# Problems in Binder Design: An Antibody Fv on an Adenylate-Forming Enzyme

The target is a class I adenylate-forming enzyme family protein from Actinomycetes, possibly one domain of it. The binder is an antibody Fv, a paired heavy-chain and light-chain variable domain.

Target sequence: TKDADGYYTIVDRKKDLIIRGGYNVYPREVEEILYQHPAVAEAAVIGIQHAELGEEVGAAVALKPGAEVDPEELKNFVRDRLAAYKYPRSVWLVDALPKGPTGKILRRKVERSE

Starting binder sequence: VH: EVQLQESGPSLVKPSQTLSLTCSVTGDSVTSYLWSWIRKFPGNKLEYMGYIAIDGDTYYHPSLKSRISITRDTSKNQYYLQLNSVTTEDTATYYCARTTGTYWGQGTSVTVSS VL: DIVLTQSPATLSVTPGDSVSLSCRASQSSDGPRHWYQQKSHESPRLLIKYLSTLASGIPSRFSGSGSGTDFTLSINSVETEDFGMYFCQQSDDYEITFGGGTKLEIK

Predicted starting complex, target first:
Amino acid sequence: TKDADGYYTIVDRKKDLIIRGGYNVYPREVEEILYQHPAVAEAAVIGIQHAELGEEVGAAVALKPGAEVDPEELKNFVRDRLAAYKYPRSVWLVDALPKGPTGKILRRKVERSE
Amino acid sequence: EVQLQESGPSLVKPSQTLSLTCSVTGDSVTSYLWSWIRKFPGNKLEYMGYIAIDGDTYYHPSLKSRISITRDTSKNQYYLQLNSVTTEDTATYYCARTTGTYWGQGTSVTVSS
Amino acid sequence: DIVLTQSPATLSVTPGDSVSLSCRASQSSDGPRHWYQQKSHESPRLLIKYLSTLASGIPSRFSGSGSGTDFTLSINSVETEDFGMYFCQQSDDYEITFGGGTKLEIK
């Protein structure tokens, strides 16, 4: 739908941007890099409260069945491709990411796992 | 399989602009972050800067006012431009994938009148 | 600016010795720590990435370790092809720097 589609974009905006120490980090850009990793099935990049930076970049990642990867490898995968302030400082593995009725990942329901 | 090759002048006069090309084969300049690094006489390495896959750049603070790193994805090349050179810019210049996974052979540049 | 201080500046050893090369950062950072080797007339090559992971094709006699501001490259039973320069590297959000190097030479 024409007008509803525009409103969908506006409604999702508060989770479309992480401000890390004054730098903009777009979760989608980081997620798209993570999806290029062969072990990754799903990823959700979120802002984590941070005393000095305001927000820090974190990522919850579900792996493909049978895949094994150290979360540090996923950090480094992004670090090798994007500017240094964009890669997630925390990556944690999850069985599945929270999803809405349409099957889309709901970043706002993703919880940090130390 | 991944290979990087620097090309450009070996002699540049003070106050001119040094321009170098890194030609990449075996990988794409849009798949990784790509660096310029130099080694001074006396074996000191300096990290000059990078270009990330989205086009973001980082430049060493001491060079920021006179360095530019760009790329041409159709040629699979990326470039260093260093303005207003002095004799202190005499060095061997390397291109590198990421911060040093693969290195080019290096190109020696002398800045001299 | 983060300064990396490598020590010793020169290390003279006999093949077969086991050695450790030190790199100390002037400030803590959470970014990667890498080690490079450069032999005469060659380009640097990556030895250790991300503090302790061997780069592809690097012999297991090389290892890396460290925490905080201090990190170490160890060579167990130095071989004649190991002589040359060794550089540490760090990156943080906004700086990438190299140490001044350690020359490993035959005693």

Residues are numbered sequentially along each chain as shown, not by an antibody scheme. Structures and binding outcomes alike are computed here, and nothing has been measured.

The site centers on the target stretch R79 to K86, mostly helical, flanked by E29, I33 and N76 on helices, R20 and Y23 on strands, and R89 in a loop. It is rich in positive charge, with small nonpolar patches at L82, A83 and A84. In the starting model, heavy-chain D54 and D56 form salt bridges with K86, and light-chain D93 does so with R20 and R89. Heavy-chain Y50 reaches A83 and A84, while light-chain Y94 lies against Y23 and Y85.

Each trial below changes the working design, meaning the best one so far.

## Trial 1: heavy-chain I53V

Problem. Residue 53 is in CDR-H2. Does the I53V variant still hold onto the target as well as before?

Solution. Yes, and even better, by prediction; V53 joins the working design. I53 touches I33, R81 and L82, and its backbone hydrogen-bonds with the backbone of R81. V53 keeps that bond and the R81 contact only. D54 gains L82, while D56 loses A83 and Y85. Contacts alone don't explain the gain; perhaps the smaller side chain simply fits more easily.

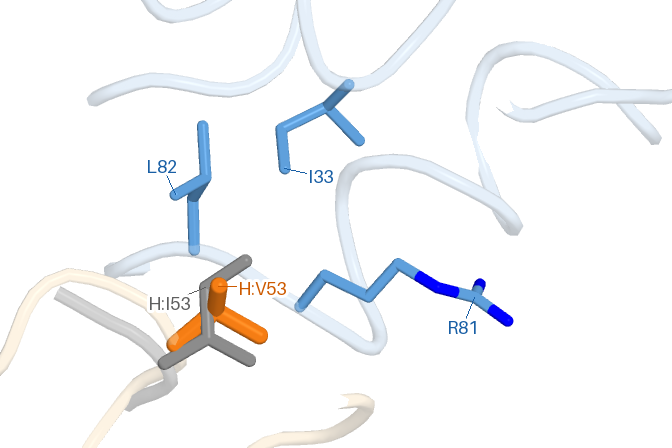
Heavy-chain I53V near target residues I33, R81 and L82, with the old side chain in gray, the new one in orange and the target's residues in blue. Each close-up shows one of several predicted models, with close polar atoms joined by dashes; only those that persist from model to model count as bonds in the text.

## Trial 2: heavy-chain Y50W and V53K

Problem. Both residues are in CDR-H2. How do Y50W and V53K together alter the way the binder recognises the target?

Solution. Recognition worsens greatly, according to the model, and both are dropped. Y50 rests on A83 and its side chain hydrogen-bonds to the backbone of A84; V53 sits at R81. Neither replacement is placed reliably, so no new contacts can be read. Lysine's positive charge near R81 may hurt, but the pair cannot be separated here.

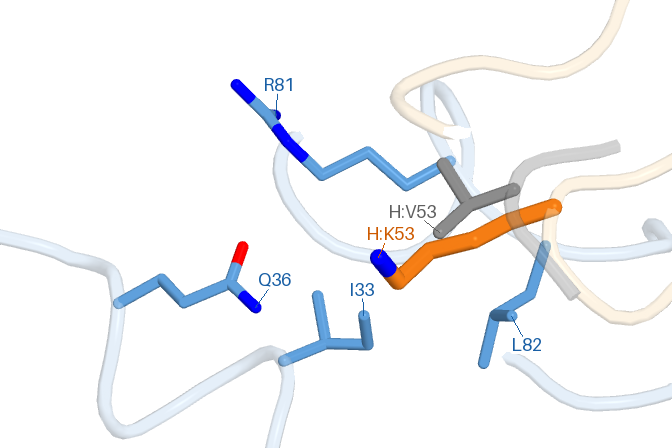
Heavy-chain V53K near target residues I33, Q36, R81 and L82.

## Trial 3: heavy-chain T98A

Problem. Residue 98 is in CDR-H3, against D80. Consider T98A. Does it raise, lower, or preserve binding to the target?

Solution. It preserves predicted binding, near enough, so the working design keeps T98. Both the threonine and the smaller alanine contact D80. The inference is that threonine's hydroxyl adds little here.

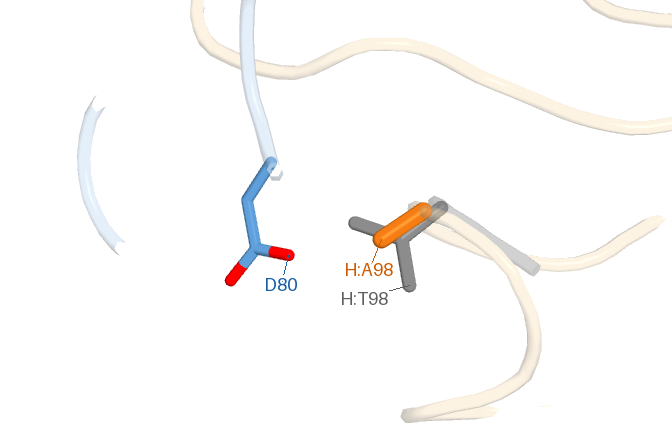
Heavy-chain T98A near target residue D80.

## Trial 4: heavy-chain S31R

Problem. S31, in CDR-H1, uses its backbone to hydrogen-bond to R81. How would you describe the impact of S31R on binding?

Solution. Negligible, most likely, and S31 stays. R31 makes the same backbone bond, which probably explains why the swap is tolerated, although it also sets a second positive charge close to R81. Elsewhere, light-chain Y50 gains a hydrogen bond to D80.

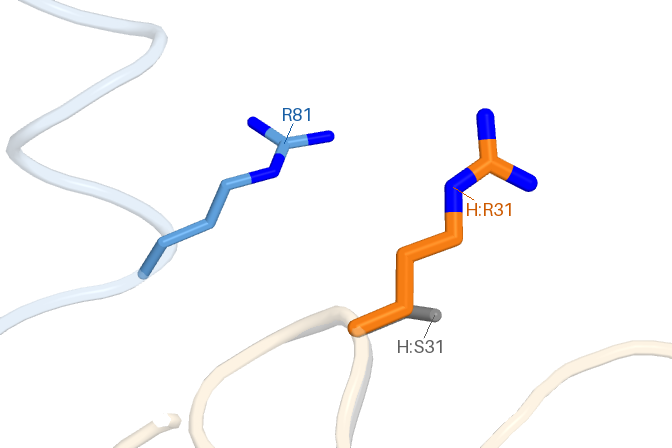
Heavy-chain S31R near target residue R81.

## Trial 5: heavy-chain Y32F

Problem. Y32, in CDR-H1, lies against D80 and R81 and hydrogen-bonds to R81. Does the Y32F variant still hold onto the target as well as before?

Solution. Yes, about as well, the model predicts, and Y32 is retained. F32 has no hydroxyl and loses the hydrogen bond, yet it still touches both D80 and R81. The aromatic ring may matter more here than the polar group.

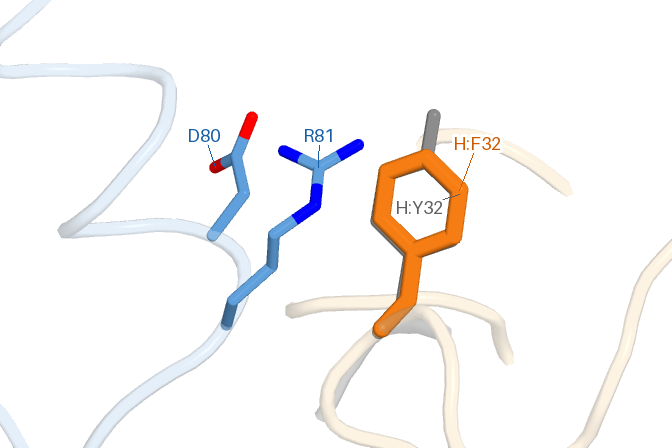
Heavy-chain Y32F near target residues D80 and R81.

## Trial 6: heavy-chain T98I

Problem. Position 98 in CDR-H3 is tested again, now with a larger, wholly nonpolar side chain. How does T98I alter the way the binder recognises the target?

Solution. Predicted recognition is essentially unchanged, and the working design again keeps T98. I98 meets D80 just as T98 does. With alanine also tolerated, this contact seems undemanding about modest changes in size and polarity.

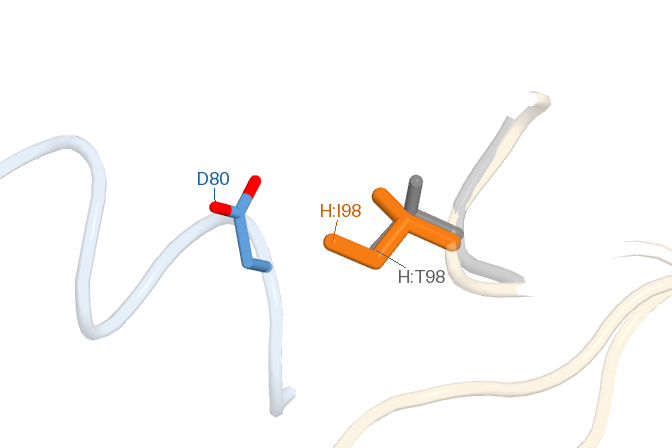
Heavy-chain T98I near target residue D80.

## Trial 7: heavy-chain Y58I

Problem. Y58, in CDR-H2, has no steady contact with the target. Consider Y58I. Does it raise, lower, or preserve binding to the target?

Solution. It raises predicted binding, and I58 enters the working design. The isoleucine now rests on A83, and heavy-chain D56 regains its hydrogen bond to Y85. A plausible reason is that an aliphatic side chain suits the small, nonpolar A83.

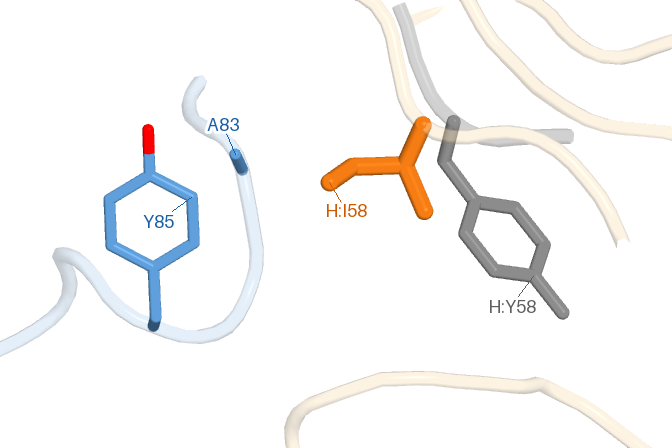
Heavy-chain Y58I near target residues A83 and Y85.

## Trial 8: heavy-chain D56G

Problem. D56, in CDR-H2, hydrogen-bonds to Y85 and forms a salt bridge with K86. How would you describe the impact of D56G on binding?

Solution. Negative, most likely, so D56 stays. Glycine has no side chain, and G56 makes no steady contact with the target. Losing a negative charge opposite K86 is the likely cost.

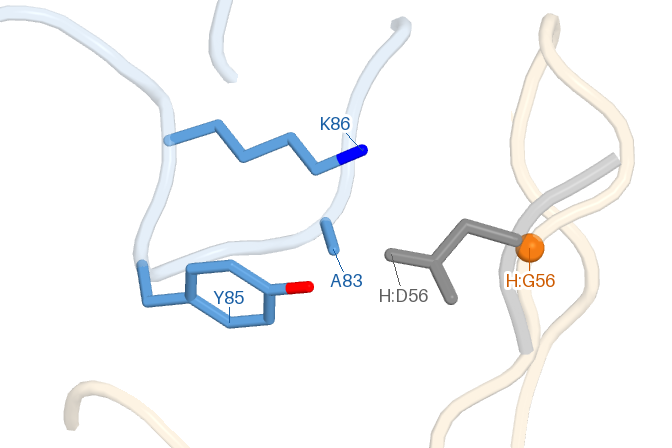
Heavy-chain D56G near target residues A83, Y85 and K86.

## Trial 9: heavy-chain L33F and Y50P

Problem. L33 is in CDR-H1 and Y50 in CDR-H2. Does the variant carrying L33F and Y50P still hold onto the target as well as before?

Solution. No, it is predicted to hold on far less well, and neither mutation is kept. F33 retains L33's contact and backbone hydrogen bond with D80. P50, however, loses both the A83 contact and the bond to the backbone of A84. Proline cannot replace tyrosine's ring or hydroxyl, a likely part of the loss, though the trial does not isolate it.

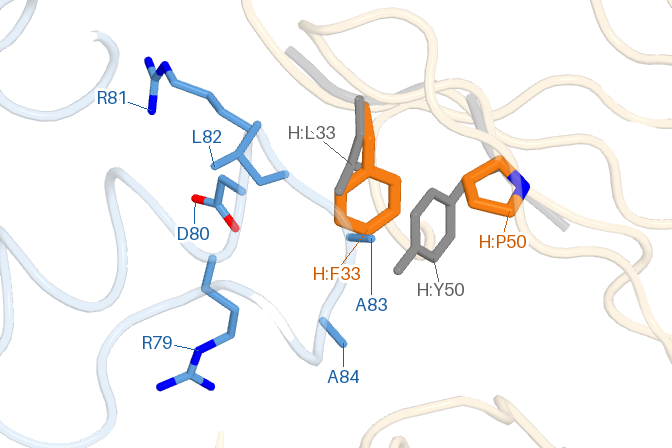
Heavy-chain L33F and Y50P near target residues R79, D80, R81, L82, A83 and A84.

## Trial 10: heavy-chain L33H and light-chain P32Y

Problem. L33 is in CDR-H1, at D80; P32 is in CDR-L1, at R79. How do L33H and P32Y together alter the way the binder recognises the target?

Solution. Recognition worsens greatly in the prediction, and both are set aside. Yet H33 keeps the D80 contacts and adds a hydrogen bond to the backbone of R79. Y32 stays on R79, bonds to its backbone and also reaches D80. The contacts do not explain the result, and the pair hides which mutation is responsible.

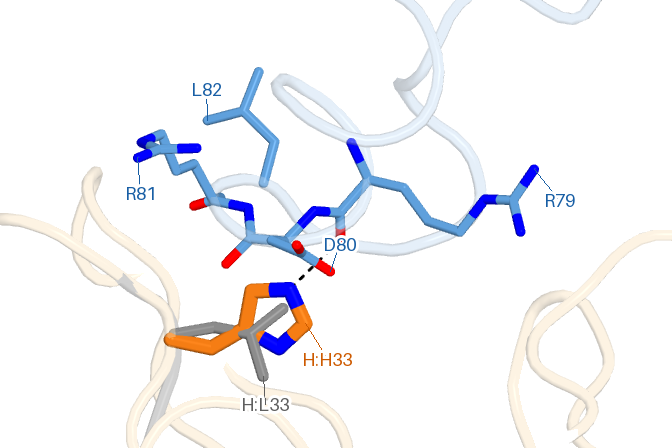
Heavy-chain L33H near target residues R79, D80, R81 and L82.

## Trial 11: heavy-chain S31D and T98Y

Problem. One mutation is in CDR-H1, the other in CDR-H3. Consider S31D with T98Y. Do they raise, lower, or preserve binding to the target?

Solution. They lower it, by prediction, and the working design is unaltered. D31 loses the backbone hydrogen bond and only grazes R81, despite its opposite charge. Y98 makes just faint contact with R79 and D80. Heavy-chain L33 gains L82 and light-chain D93 gains Y85, without rescuing the pair. Weaker anchoring at both positions may contribute, in unknown shares.

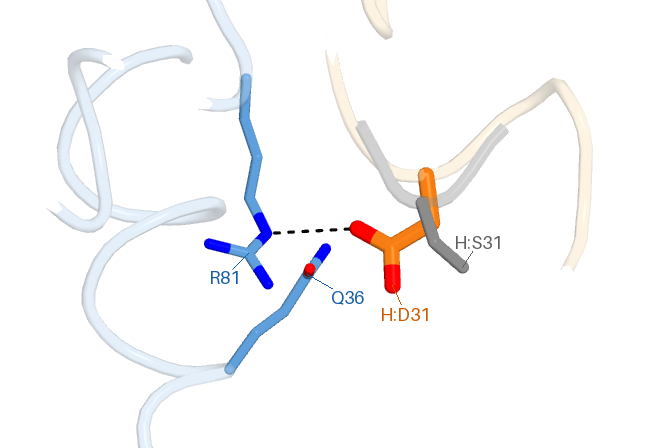
Heavy-chain S31D near target residues Q36 and R81.

## Trial 12: heavy-chain T98A

Problem. This mutation returns, now on a working design that carries V53 and I58. How would you describe the impact of T98A on binding?

Solution. Negligible, most likely, as before, and T98 remains. A98 still contacts D80, so the tolerance seems not to depend on the I58 change.

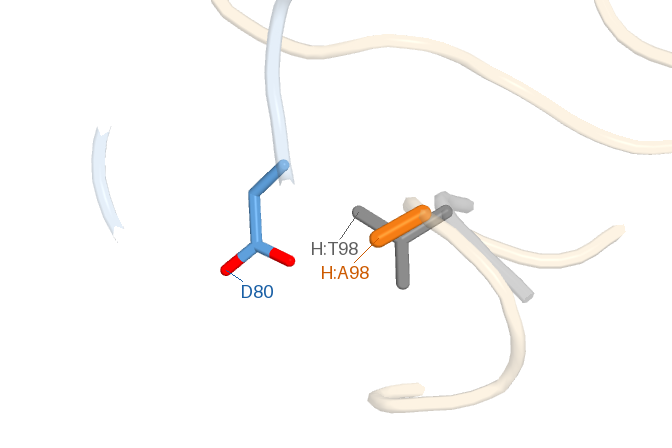
Heavy-chain T98A near target residue D80.

## Trial 13: light-chain Y94F and E95H

Problem. These neighbors are in CDR-L3. Y94 lies against Y23, while E95 has no steady contact. Does the variant with Y94F and E95H still hold onto the target as well as before?

Solution. Yes, and even better, the model predicts; both mutations are carried forward. F94 touches Y85 as well as Y23, whereas H95 still has no steady contact. An aromatic, less polar side chain plausibly suits the two tyrosines, but the gain belongs to the pair.

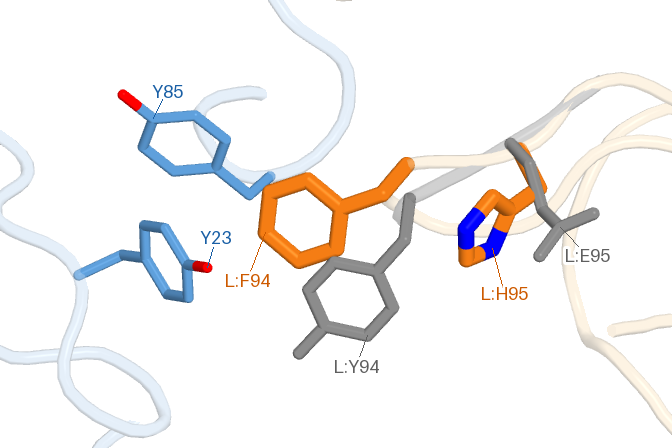
Light-chain Y94F and E95H near target residues Y23 and Y85.

## Trial 14: light-chain D93I

Problem. D93, in CDR-L3, forms salt bridges with R20 and R89 and touches Y85. How does D93I alter the way the binder recognises the target?

Solution. Recognition is predicted to worsen, and D93 stays. I93 keeps Y85 and adds A84, but it is uncharged and gives up both salt bridges. That lost charge pairing probably outweighs the added nonpolar contact.

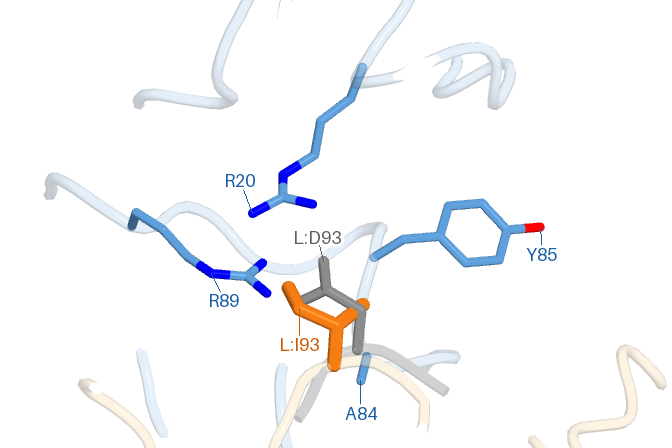
Light-chain D93I near target residues R20, A84, Y85 and R89.

## Trial 15: light-chain F94S

Problem. F94, in CDR-L3, rests on Y23 and Y85. Consider F94S. Does it raise, lower, or preserve binding to the target?

Solution. It lowers predicted binding, and F94 is kept. S94 makes no steady contact with the target. Serine is small and polar, so the likely cost is the loss of an aromatic surface facing the two tyrosines.

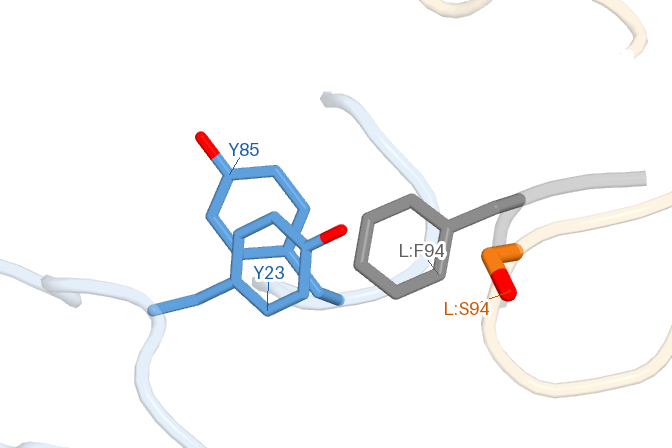
Light-chain F94S near target residues Y23 and Y85.

## Trial 16: heavy-chain Y50W

Problem. Y50W, seen earlier beside V53K, is now tried alone. How would you describe its impact on binding?

Solution. Strongly negative, most likely, so Y50 stays. W50 only brushes A84, losing the A83 contact and the hydrogen bond. Heavy-chain V53 gains I33, which does not compensate. Tryptophan is bulkier than tyrosine and probably fits poorly here.

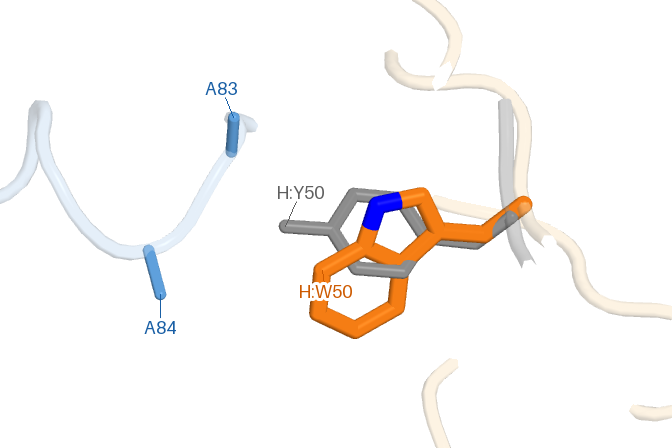
Heavy-chain Y50W near target residues A83 and A84.

## Trial 17: heavy-chain T98Y and light-chain D93W

Problem. The two mutations are in CDR-H3 and CDR-L3. Does the variant carrying T98Y and D93W still hold onto the target as well as before?

Solution. No, it is expected to hold on far less well, and both are rejected. Y98 still contacts D80. W93 touches R20, G21, Y23 and L53 of the target and forms a backbone hydrogen bond with Y85, but loses the salt bridges to R20 and R89. Heavy-chain Y50 loses its bond to A84, I58 leaves A83, and light-chain P32 leaves R79. The missing negative charge is a likely factor, though the mutations came together.

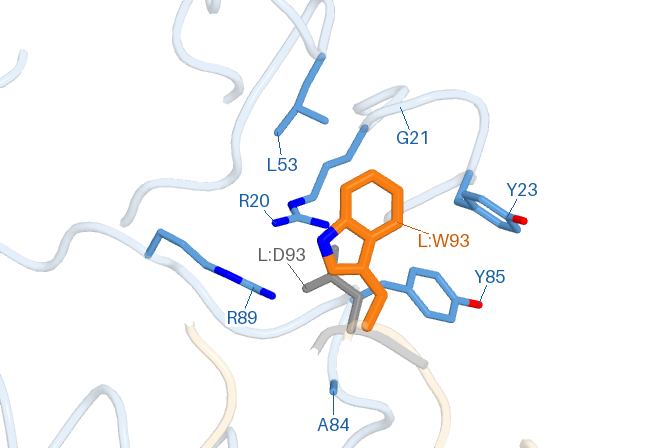
Light-chain D93W near target residues R20, G21, Y23, L53, A84, Y85 and R89.

## Trial 18: heavy-chain I58P and light-chain Y50W

Problem. I58 is in CDR-H2, on A83; light-chain Y50 is in CDR-L2, on N76 and R79. How do I58P and Y50W together alter the way the binder recognises the target?

Solution. Recognition worsens greatly, the model suggests, and neither is adopted. P58 scarcely meets A83, while light-chain W50 keeps both of its predecessor's contacts. Heavy-chain V53 gains I33. Proline's smaller side chain may serve A83 poorly, but the contacts do not settle how the loss divides.

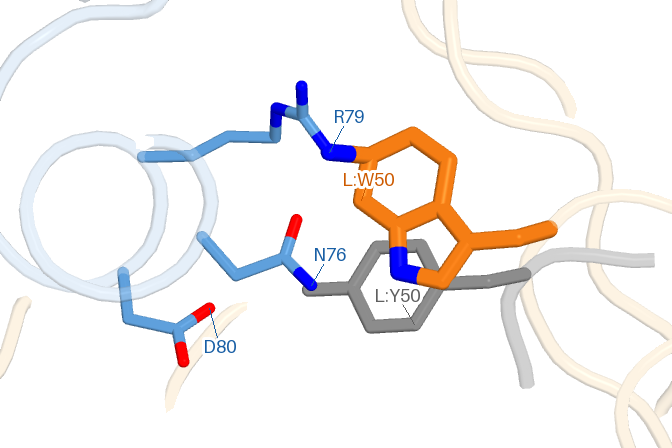
Light-chain Y50W near target residues N76, R79 and D80.

## The resulting design

The best design is the one from Trial 13, with heavy-chain I53V and Y58I and light-chain Y94F and E95H. It is predicted to bind far better than the start.

Final binder sequence: VH: EVQLQESGPSLVKPSQTLSLTCSVTGDSVTSYLWSWIRKFPGNKLEYMGYIAVDGDTIYHPSLKSRISITRDTSKNQYYLQLNSVTTEDTATYYCARTTGTYWGQGTSVTVSS VL: DIVLTQSPATLSVTPGDSVSLSCRASQSSDGPRHWYQQKSHESPRLLIKYLSTLASGIPSRFSGSGSGTDFTLSINSVETEDFGMYFCQQSDDFHITFGGGTKLEIK

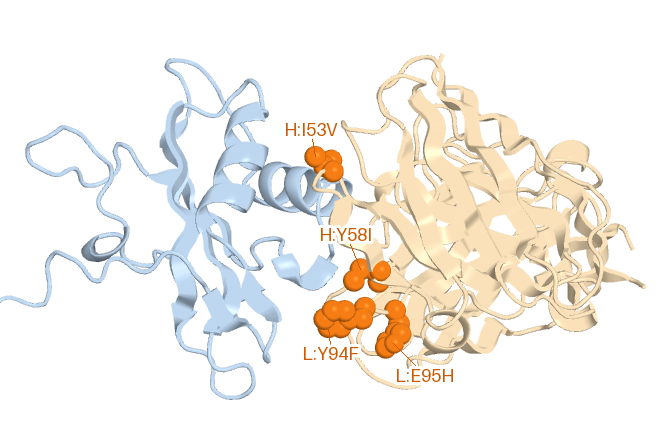
The whole final complex, with the target in pale blue, the binder in pale orange and the side chains that differ from the start as orange spheres.

## What this target wants from a binder

The predictions favor negative charge facing the target's basic residues. Heavy-chain D56 serves K86 and light-chain D93 serves R20 and R89; removing either charge alone lowers predicted binding. Heavy-chain D54 also pairs with K86, but is never varied.

Around A83 and A84, they favor tyrosine at heavy-chain 50. Tryptophan alone is far worse, and proline fails alongside L33F. Nearby, isoleucine at 58 beats tyrosine, while proline there is tested only in a losing pair. Valine beats isoleucine at 53; lysine there is tested only beside Y50W.

Light-chain 94 should offer an aromatic side chain to Y23 and Y85. Serine does worse, and phenylalanine's advantage over tyrosine is shared with E95H.

Other positions are more forgiving. Heavy-chain 98 accepts threonine, alanine or isoleucine, though tyrosine appears only in losing pairs. Heavy-chain 32 accepts phenylalanine, and 31 accepts arginine, while aspartate at 31 is in doubt. Changes at heavy-chain 33 and light-chain 32 and 50 appear only in losing combinations, so leaving them alone is the cautious choice.

Above all, avoid giving up acidic side chains or the tyrosine at heavy-chain 50 in exchange for bulk: new contacts do not by themselves bring better predicted binding.